Student: A leucine on a helix of the bacterial ribonuclease VapC sits in a patch of alanines and charged residues. How does this nanobody meet it?

The target sequence is: MIHLDTSVLVDALTGPRRSARALRRAIEQGERILLSTLVVYEWLRGPRSDEELAAQEALFPRESAVAFGREEAALAATLYRAVRRPRGREIDLAVAACAITHGAQFWTLNSEDFRDVPELALFAPGGA

The starting nanobody is: EVQLVESGGGLVQAGGSLRLSCVASGIDLSDFLLAWYRQPPGNERDWVATIYRERTKYADSVKGRFTVSRDNAKNTLYLQMNSLEPEDTATYYCWDDDFDIWGQGTLVTVSS

Modelled complex:
């Protein structure tokens, strides 16, 4: 199970679509792809075309997104207190909490920003 | 080599119907995103429809009139176009995300 960060979703479905092949490969290898409602929020508020929204809805319908609920809120607060520089990372830590509570690996283009998050397993694309 | 070949275009009167086909050769059609685009004469290419497995999405201008589908046994992507309007006049292209390839296009002309 892999939870996508917004950075990967955007990089897969917009512009030059540089992450598209890696995302496709993960899906074809049987990986379940998870989006939290926080990632859906960040995606929808951005400058998306109708084509990009259609691709996202075809691959990852909003109705299948996982909620940021009270367990995630409690864990996100714990993570906020545990990291050295939490200010400005509130959404990132909340998304990380969603990945942790679902036992998912976290896929992000900004892996350095998450290395200090306890209990977070990072996904490394390009494996076998 | 991988190719996509569109067919089924032609001249049709407004209100009419056409069915476009896109046949893949050299590979199976992707089990990922497939799409139809169209390019009206003298204009940019516009998105028409997207399919992933059983989920389909349409541009607002064609919703309810066009249906995208696939037949894996025939390695073919279809676009059923109903209630055609003159503004649907364009060259229609299929696209396969896996290989980022386009077909040569098939011309649809809708007369009033």
């Amino acid at each position: 199970m892999i939870h996508l960060d917004t950075s990967v979703l955007v990089d897969a479905l917009t512009g030059p679509r540089r992450s598209a092949r890696a995302l496709r490969r993960a899906i074809e290898q049987g990986e379940r792809i998870l989006l939290s409602t926080l990632v859906v929020y960040e995606w929808l508020r951005g400058p998306r075309s109708d084509e990009e929204l259609a691709a996202q809805e075809a691959l990852f319908p909003r109705e299948s997104a996982v909620a940021f609920g009270r367990e995630e809120a409690a864990l996100a607060a714990t993570l906020y207190r545990a990291v050295r520089r939490p200010r400005g990372r509130e959404i990132d830590l909340a998304v990380a909490a969603c990945a942790i509570t679902h036992g998912a690996q976290f896929w992000t283009l900004n892996s350095e920003d998450f290395r200090d998050v306890p209990e977070l397993a990072l996904f490394a694309p390009g494996g076998a | 080599e991988v190719q996509l070949v569109e067919s089924g275009g032609g001249l049709v009167q407004a209100g009419g119907s056409l069915r476009l086909s896109c046949v893949a050769s050299g590979i199976d059609l992707s089990d990922f995103l497939l799409a139809w685009y169209r390019q009206p004469p003298g204009n940019e290419r516009d998105w028409v429809a997207t399919i992933y497995r059983e989920r389909t999405k349409y541009a607002d201008s064609v919703k309810g009139r066009f249906t995208v589908s696939r037949d894996n046994a025939k390695n073919t992507l279809y676009l059923q176009m109903n209630s055609l309007e003159p503004e649907d006049t364009a060259t229609y292209y299929c696209w396969d995300d896996d290989f980022d390839i386009w077909g040569q296009g098939t011309l649809v002309t809708v007369s009033s």

Tutor: Every structure and binding change here comes from computer prediction, with nothing measured in a lab. Numbering runs sequentially along each chain, without an antibody scheme.

That leucine is target Leu59, and binder Phe32 and Leu33 in CDR1 and Tyr52 and Arg55 in CDR2 gather around it. In CDR3, Asp97 and Asp98 form salt bridges with target Arg17 and Arg24, respectively, while framework Trp47 rests on target Asp50, Glu51 and Ala54. Each round builds on the best design so far, the reference, and is compared with it.

Student: What does Ser30→Gln do in CDR1?

Tutor: It is predicted to impair binding. Serine grazes target Arg24, whereas glutamine finds no lasting partner. Binder Asp98 and Phe99 gain contacts with target Arg21, so the contacts don't readily explain the decline. Ser30 stays.

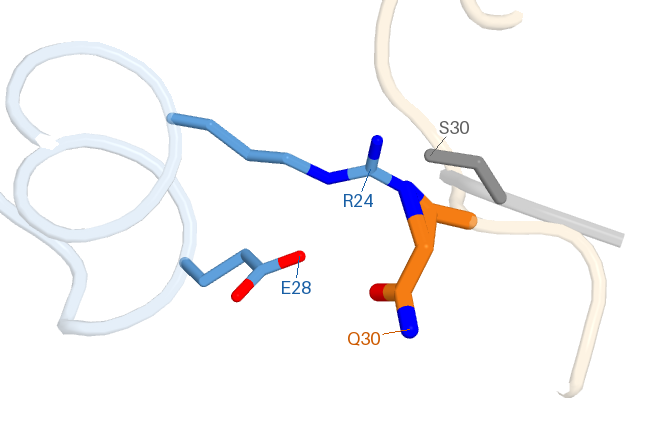
Ser30→Gln near target Arg24 and Glu28, with the old side chain gray, the new one orange and target residues blue. Only one of the repeated predictions is pictured each time, with dashes for its possible hydrogen bonds; the description keeps to bonds found in a majority of the models.

Student: And Arg55→Lys in CDR2?

Tutor: The nanobody is far less likely to bind, by the model. Arginine hydrogen-bonds to the backbone of target Ala58 and Leu59 and lies against Ala58 and Pro61. The lysine variant cannot be placed reliably, suggesting that positive charge alone is insufficient.

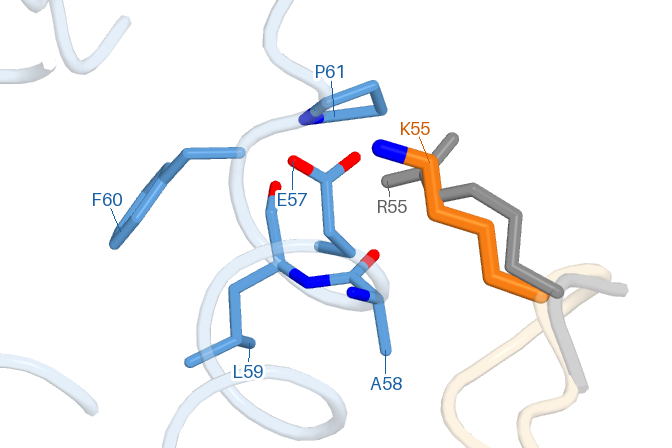
Arg55→Lys, overlaid on the reference pose beside target Ala58, Leu59 and Pro61.

Student: What about Arg55→Tyr?

Tutor: The modelled interface deteriorates sharply, leaving no trustworthy arrangement. Tyrosine can donate a hydrogen bond, but its single hydroxyl probably cannot reproduce arginine's hold on the target backbone.

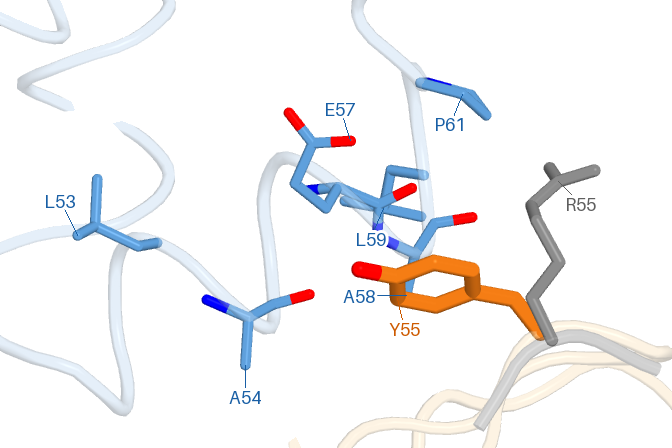
Arg55→Tyr, overlaid on the reference pose near target Glu57, Ala58 and Pro61.

Student: And Arg55→Ile?

Tutor: This is expected to reduce affinity greatly, and the placement is again uncertain. Isoleucine's side chain cannot hydrogen-bond at all. Together, these replacements suggest that the site needs arginine's reach and multiple donors, so Arg55 remains.

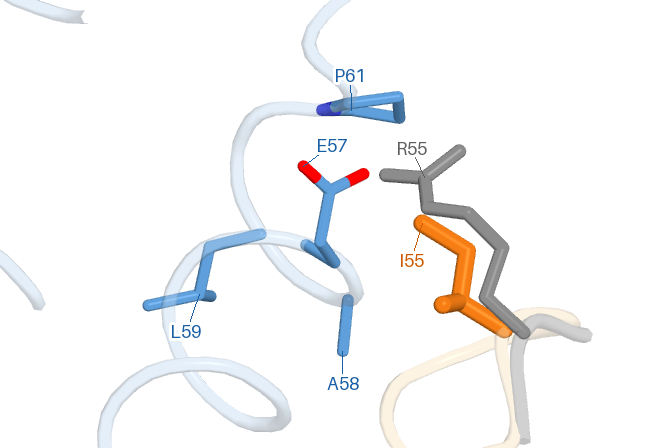
Arg55→Ile, superimposed on the reference pose by target Ala58, Leu59 and Pro61.

Student: How does Tyr52→Leu fare in the same loop?

Tutor: It is predicted to impair binding severely and is dropped. Tyrosine covers target Ala58 and Leu59, while the leucine variant has no dependable fit. A branched side chain may be a poor substitute for a flat ring here.

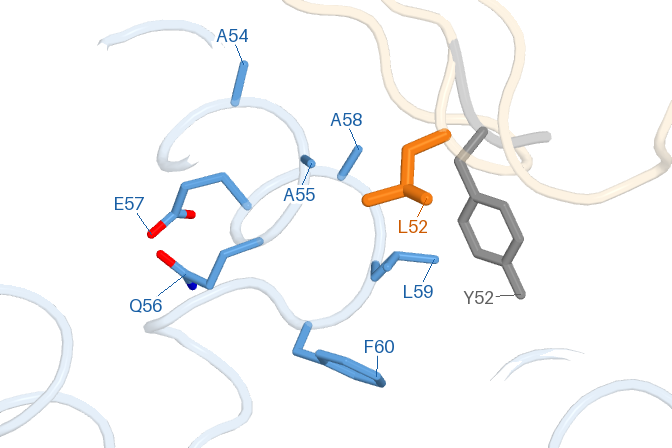
Tyr52→Leu, overlaid on the reference pose near target Ala55, Ala58 and Leu59.

Student: What happens with Phe32→Pro in CDR1?

Tutor: The modelled interface deteriorates. Phenylalanine spans target Arg24, Ile27 and Leu59, but proline only brushes Arg24. A new salt bridge from binder Asp100 to target Arg17 apparently fails to repay the lost packing, and Phe32 is retained.

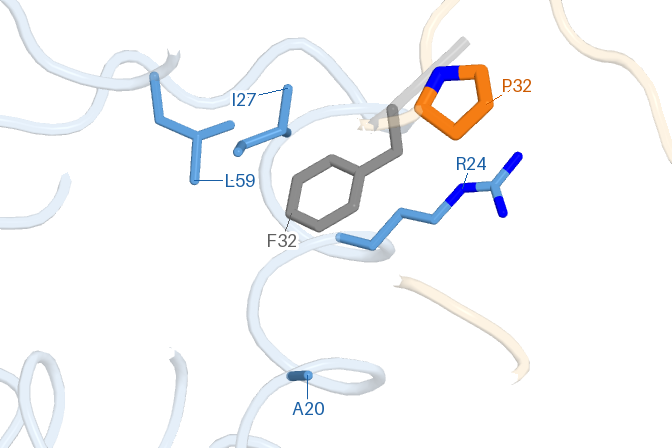
Phe32→Pro with target Arg24, Ile27 and Leu59.

Student: What about Tyr52→Phe?

Tutor: By the model, this variant is more likely to bind, and it becomes the reference. The ring still covers target Ala58 and Leu59, so the contacts alone don't explain the gain. Perhaps this nonpolar surface prefers a ring without a hydroxyl, which is costly to remove from water.

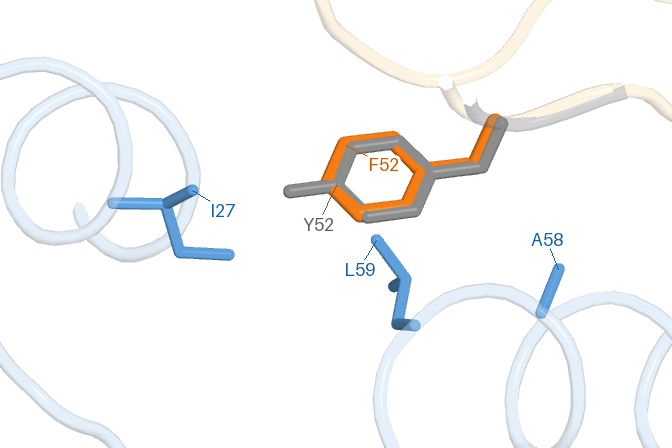
Tyr52→Phe with target Ile27, Ala58 and Leu59.

Student: And Phe32→Leu/Leu33→Ile in CDR1?

Tutor: The pair is expected to reduce affinity substantially and is discarded. Binder position 32 keeps target Arg24 but loses Ile27 and Leu59, while position 33 keeps target Leu59 but loses Ala55. Both remain hydrophobic, so shape probably matters, though neither mutation can be blamed separately.

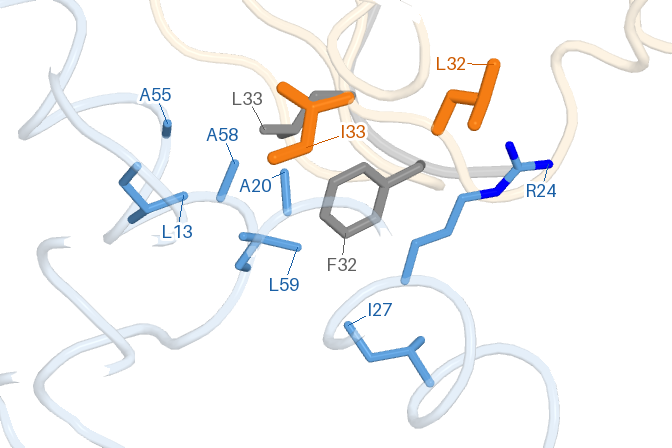
Phe32→Leu/Leu33→Ile with target Arg24, Ile27, Ala55 and Leu59.

Student: What does Asp31→Phe do next door?

Tutor: Predicted binding is essentially unchanged, so the reference stands. Aspartate skims target Glu28, whereas the ring rests against it. Binder Asp98 and Phe99 pick up target Arg21, but binder Phe32 leaves target Ile27 and Leu59. These shifts may cancel.

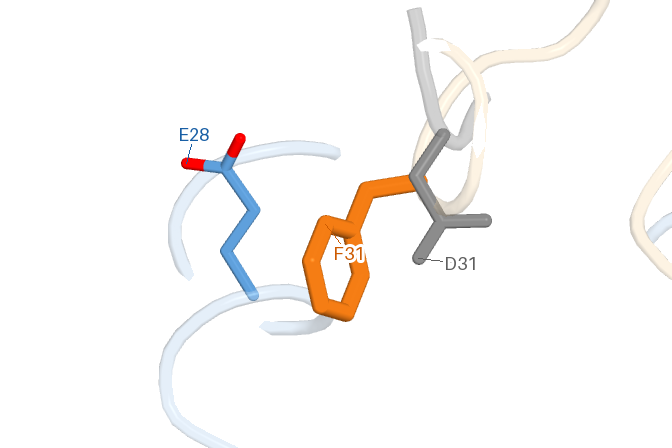
Asp31→Phe beside target Glu28.

Student: How about Lys57→Val in CDR2?

Tutor: The modelled interface improves, and Val57 joins Phe52 in the reference. Valine keeps lysine's contacts with target Ala54 and Glu57 and adds Ala58, while binder Phe32 gains target Leu23. A compact nonpolar side chain plausibly suits these alanines better than a long, charged one.

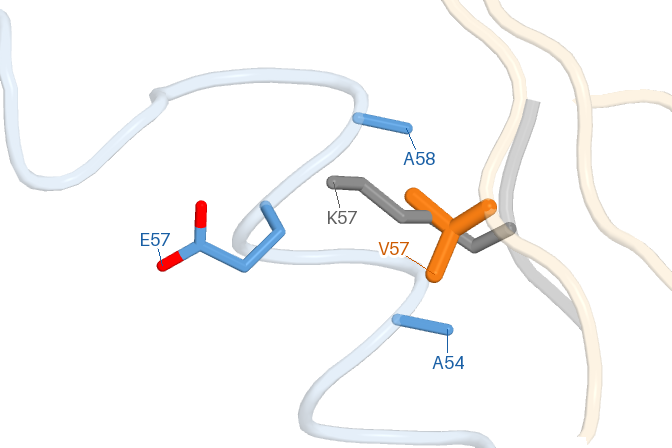
Lys57→Val with target Ala54, Glu57 and Ala58.

Student: And Val57→Ile/Phe99→Tyr?

Tutor: Expected affinity stays about level, and neither is kept. Isoleucine meets the same target residues as valine, Ala54, Glu57 and Ala58. In CDR3, neither ring at position 99 makes a consistent contact.

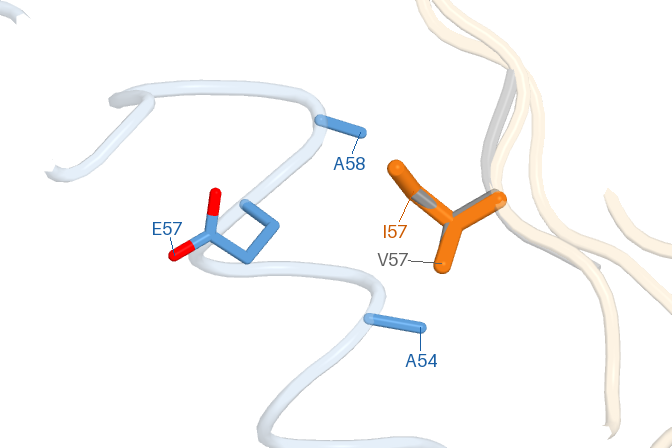
Val57→Ile with target Ala54, Glu57 and Ala58.

Student: What does Asp31→Phe do now that Val57 is present?

Tutor: Again the modelled interface holds about steady. Both side chains merely graze target Glu28, which fits the lack of effect, and the reference keeps Asp31.

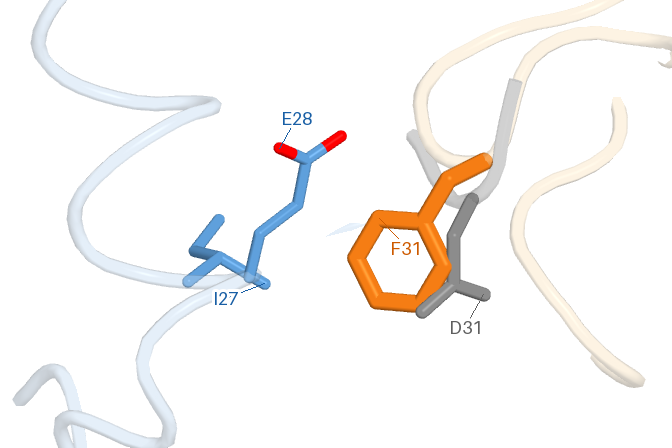
Asp31→Phe near target Ile27 and Glu28.

Student: What about Arg53→Leu in CDR2?

Tutor: It makes the nanobody much less likely to bind, by the model, so Arg53 stays. Arginine only brushes target Ile27, yet the leucine variant cannot be positioned with confidence. So faint a contact does not explain so large a loss.

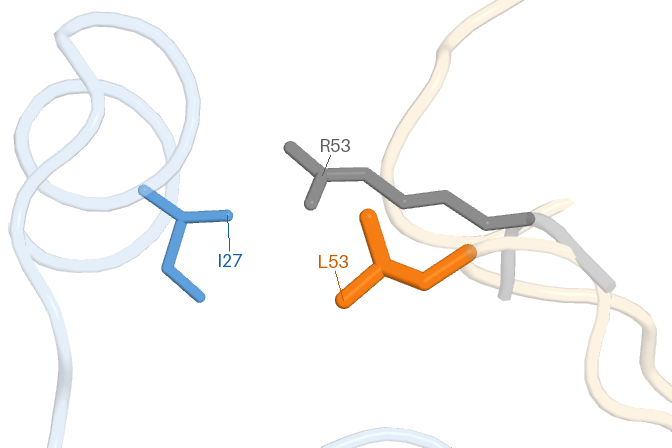
Arg53→Leu, superimposed on the reference pose beside target Ile27.

Student: And Phe52→Ile/Phe99→Glu?

Tutor: Together they are predicted to impair binding heavily and are set aside. In the reference, Phe52 lies against target Ile27, Ala58 and Leu59, while binder Phe99 has no regular partner. The variant has no reliable placement. That echoes the earlier loss of the ring at position 52, but the glutamate could also contribute.

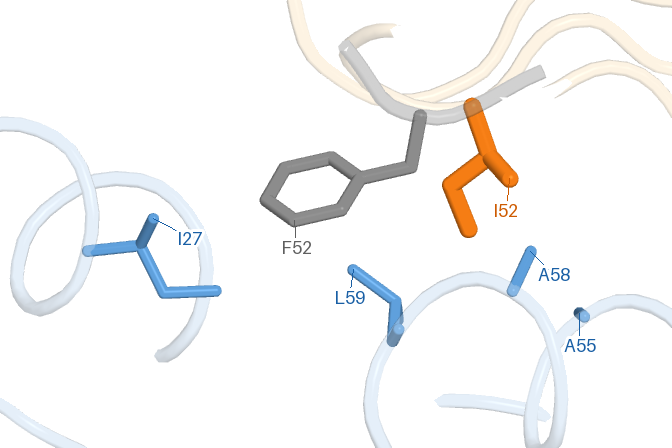
Phe52→Ile with target Ile27, Ala58 and Leu59.

Student: How does Asp31→Phe/Asp97→Asn turn out?

Tutor: This pair is expected to enhance affinity, and both enter the reference. By this round, binder Asp97 only skims target Arg17, Ala20 and Arg24. Asparagine instead hydrogen-bonds to target Arg17 and the backbone of Ala12, plausibly because its amide can both donate and accept.

Binder Phe31 settles against target Glu28, which aspartate only grazes. Binder Thr50 gains target Ala54, and binder Asp98 and Phe99 gain target Arg21, although binder Phe32 loses target Leu23, Ile27 and Leu59. Since Asp31→Phe alone changes little on the same reference, Asn97 seems responsible, at least in the company of Phe31.

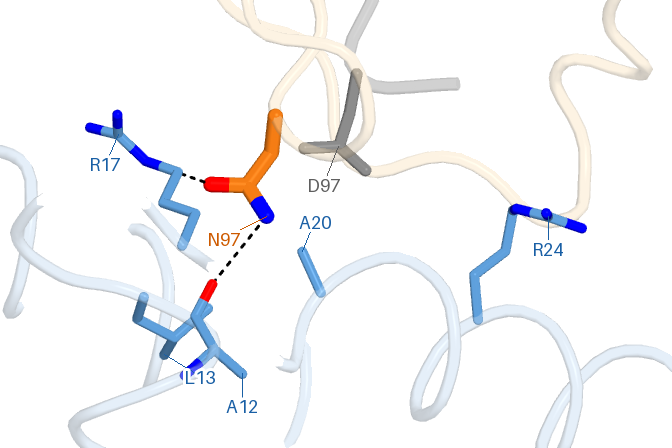
Asp97→Asn with target Ala12, Arg17, Ala20 and Arg24.

Student: What does Asp98→Glu do in CDR3?

Tutor: The nanobody is about as likely to bind, by the model, so Asp98 stays. The longer glutamate keeps the salt bridge to target Arg24, adds one to Arg21 and touches Ala20, while binder Phe31 gains target Arg24 and Ile27. However, binder Asn97 now bonds to target Arg17 through its backbone instead of its side chain, and binder Phe99 loses target Arg21. The exchanges may balance out.

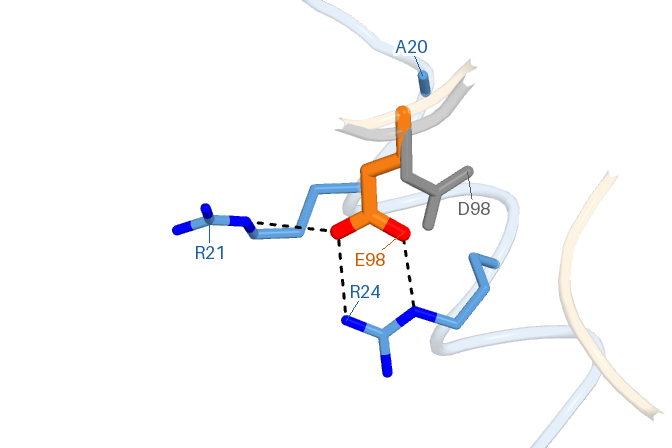
Asp98→Glu with target Ala20, Arg21 and Arg24.

Student: Which design comes out best overall?

Tutor: The one carrying Asp31→Phe/Tyr52→Phe/Lys57→Val/Asp97→Asn. By the model, it is far more likely to bind than the starting nanobody, and its interface is predicted with confidence.

Its sequence is: EVQLVESGGGLVQAGGSLRLSCVASGIDLSFFLLAWYRQPPGNERDWVATIFRERTVYADSVKGRFTVSRDNAKNTLYLQMNSLEPEDTATYYCWDNDFDIWGQGTLVTVSS

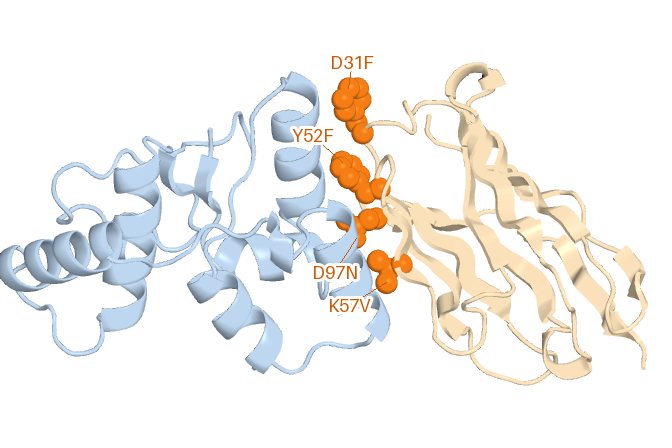
The whole final complex, with the target pale blue, the binder pale orange and side chains that differ from the start as orange spheres.

Student: So what does this target want from a binder?

Tutor: Along the target stretch from Ala54 to Leu59, the predictions favor close nonpolar packing and a hydrogen bond to the backbone. On the binder, that means phenylalanine at 52, a branched hydrophobic residue such as valine at 57, and arginine at 55, with Leu33 and Trp47 packing alongside.

Toward the target's arginines, they favor a neutral amide at binder position 97, seen together with Phe31, to bond with target Arg17 and Ala12. Either acidic residue at binder position 98 can pair with target Arg24.

They argue against replacing binder Arg55, trading the ring at 52 for an aliphatic chain, putting proline at 32, or reshaping 32 and 33 together to leucine and isoleucine. They also disfavor leucine at binder position 53, a reminder that a residue making little contact is not necessarily free to change.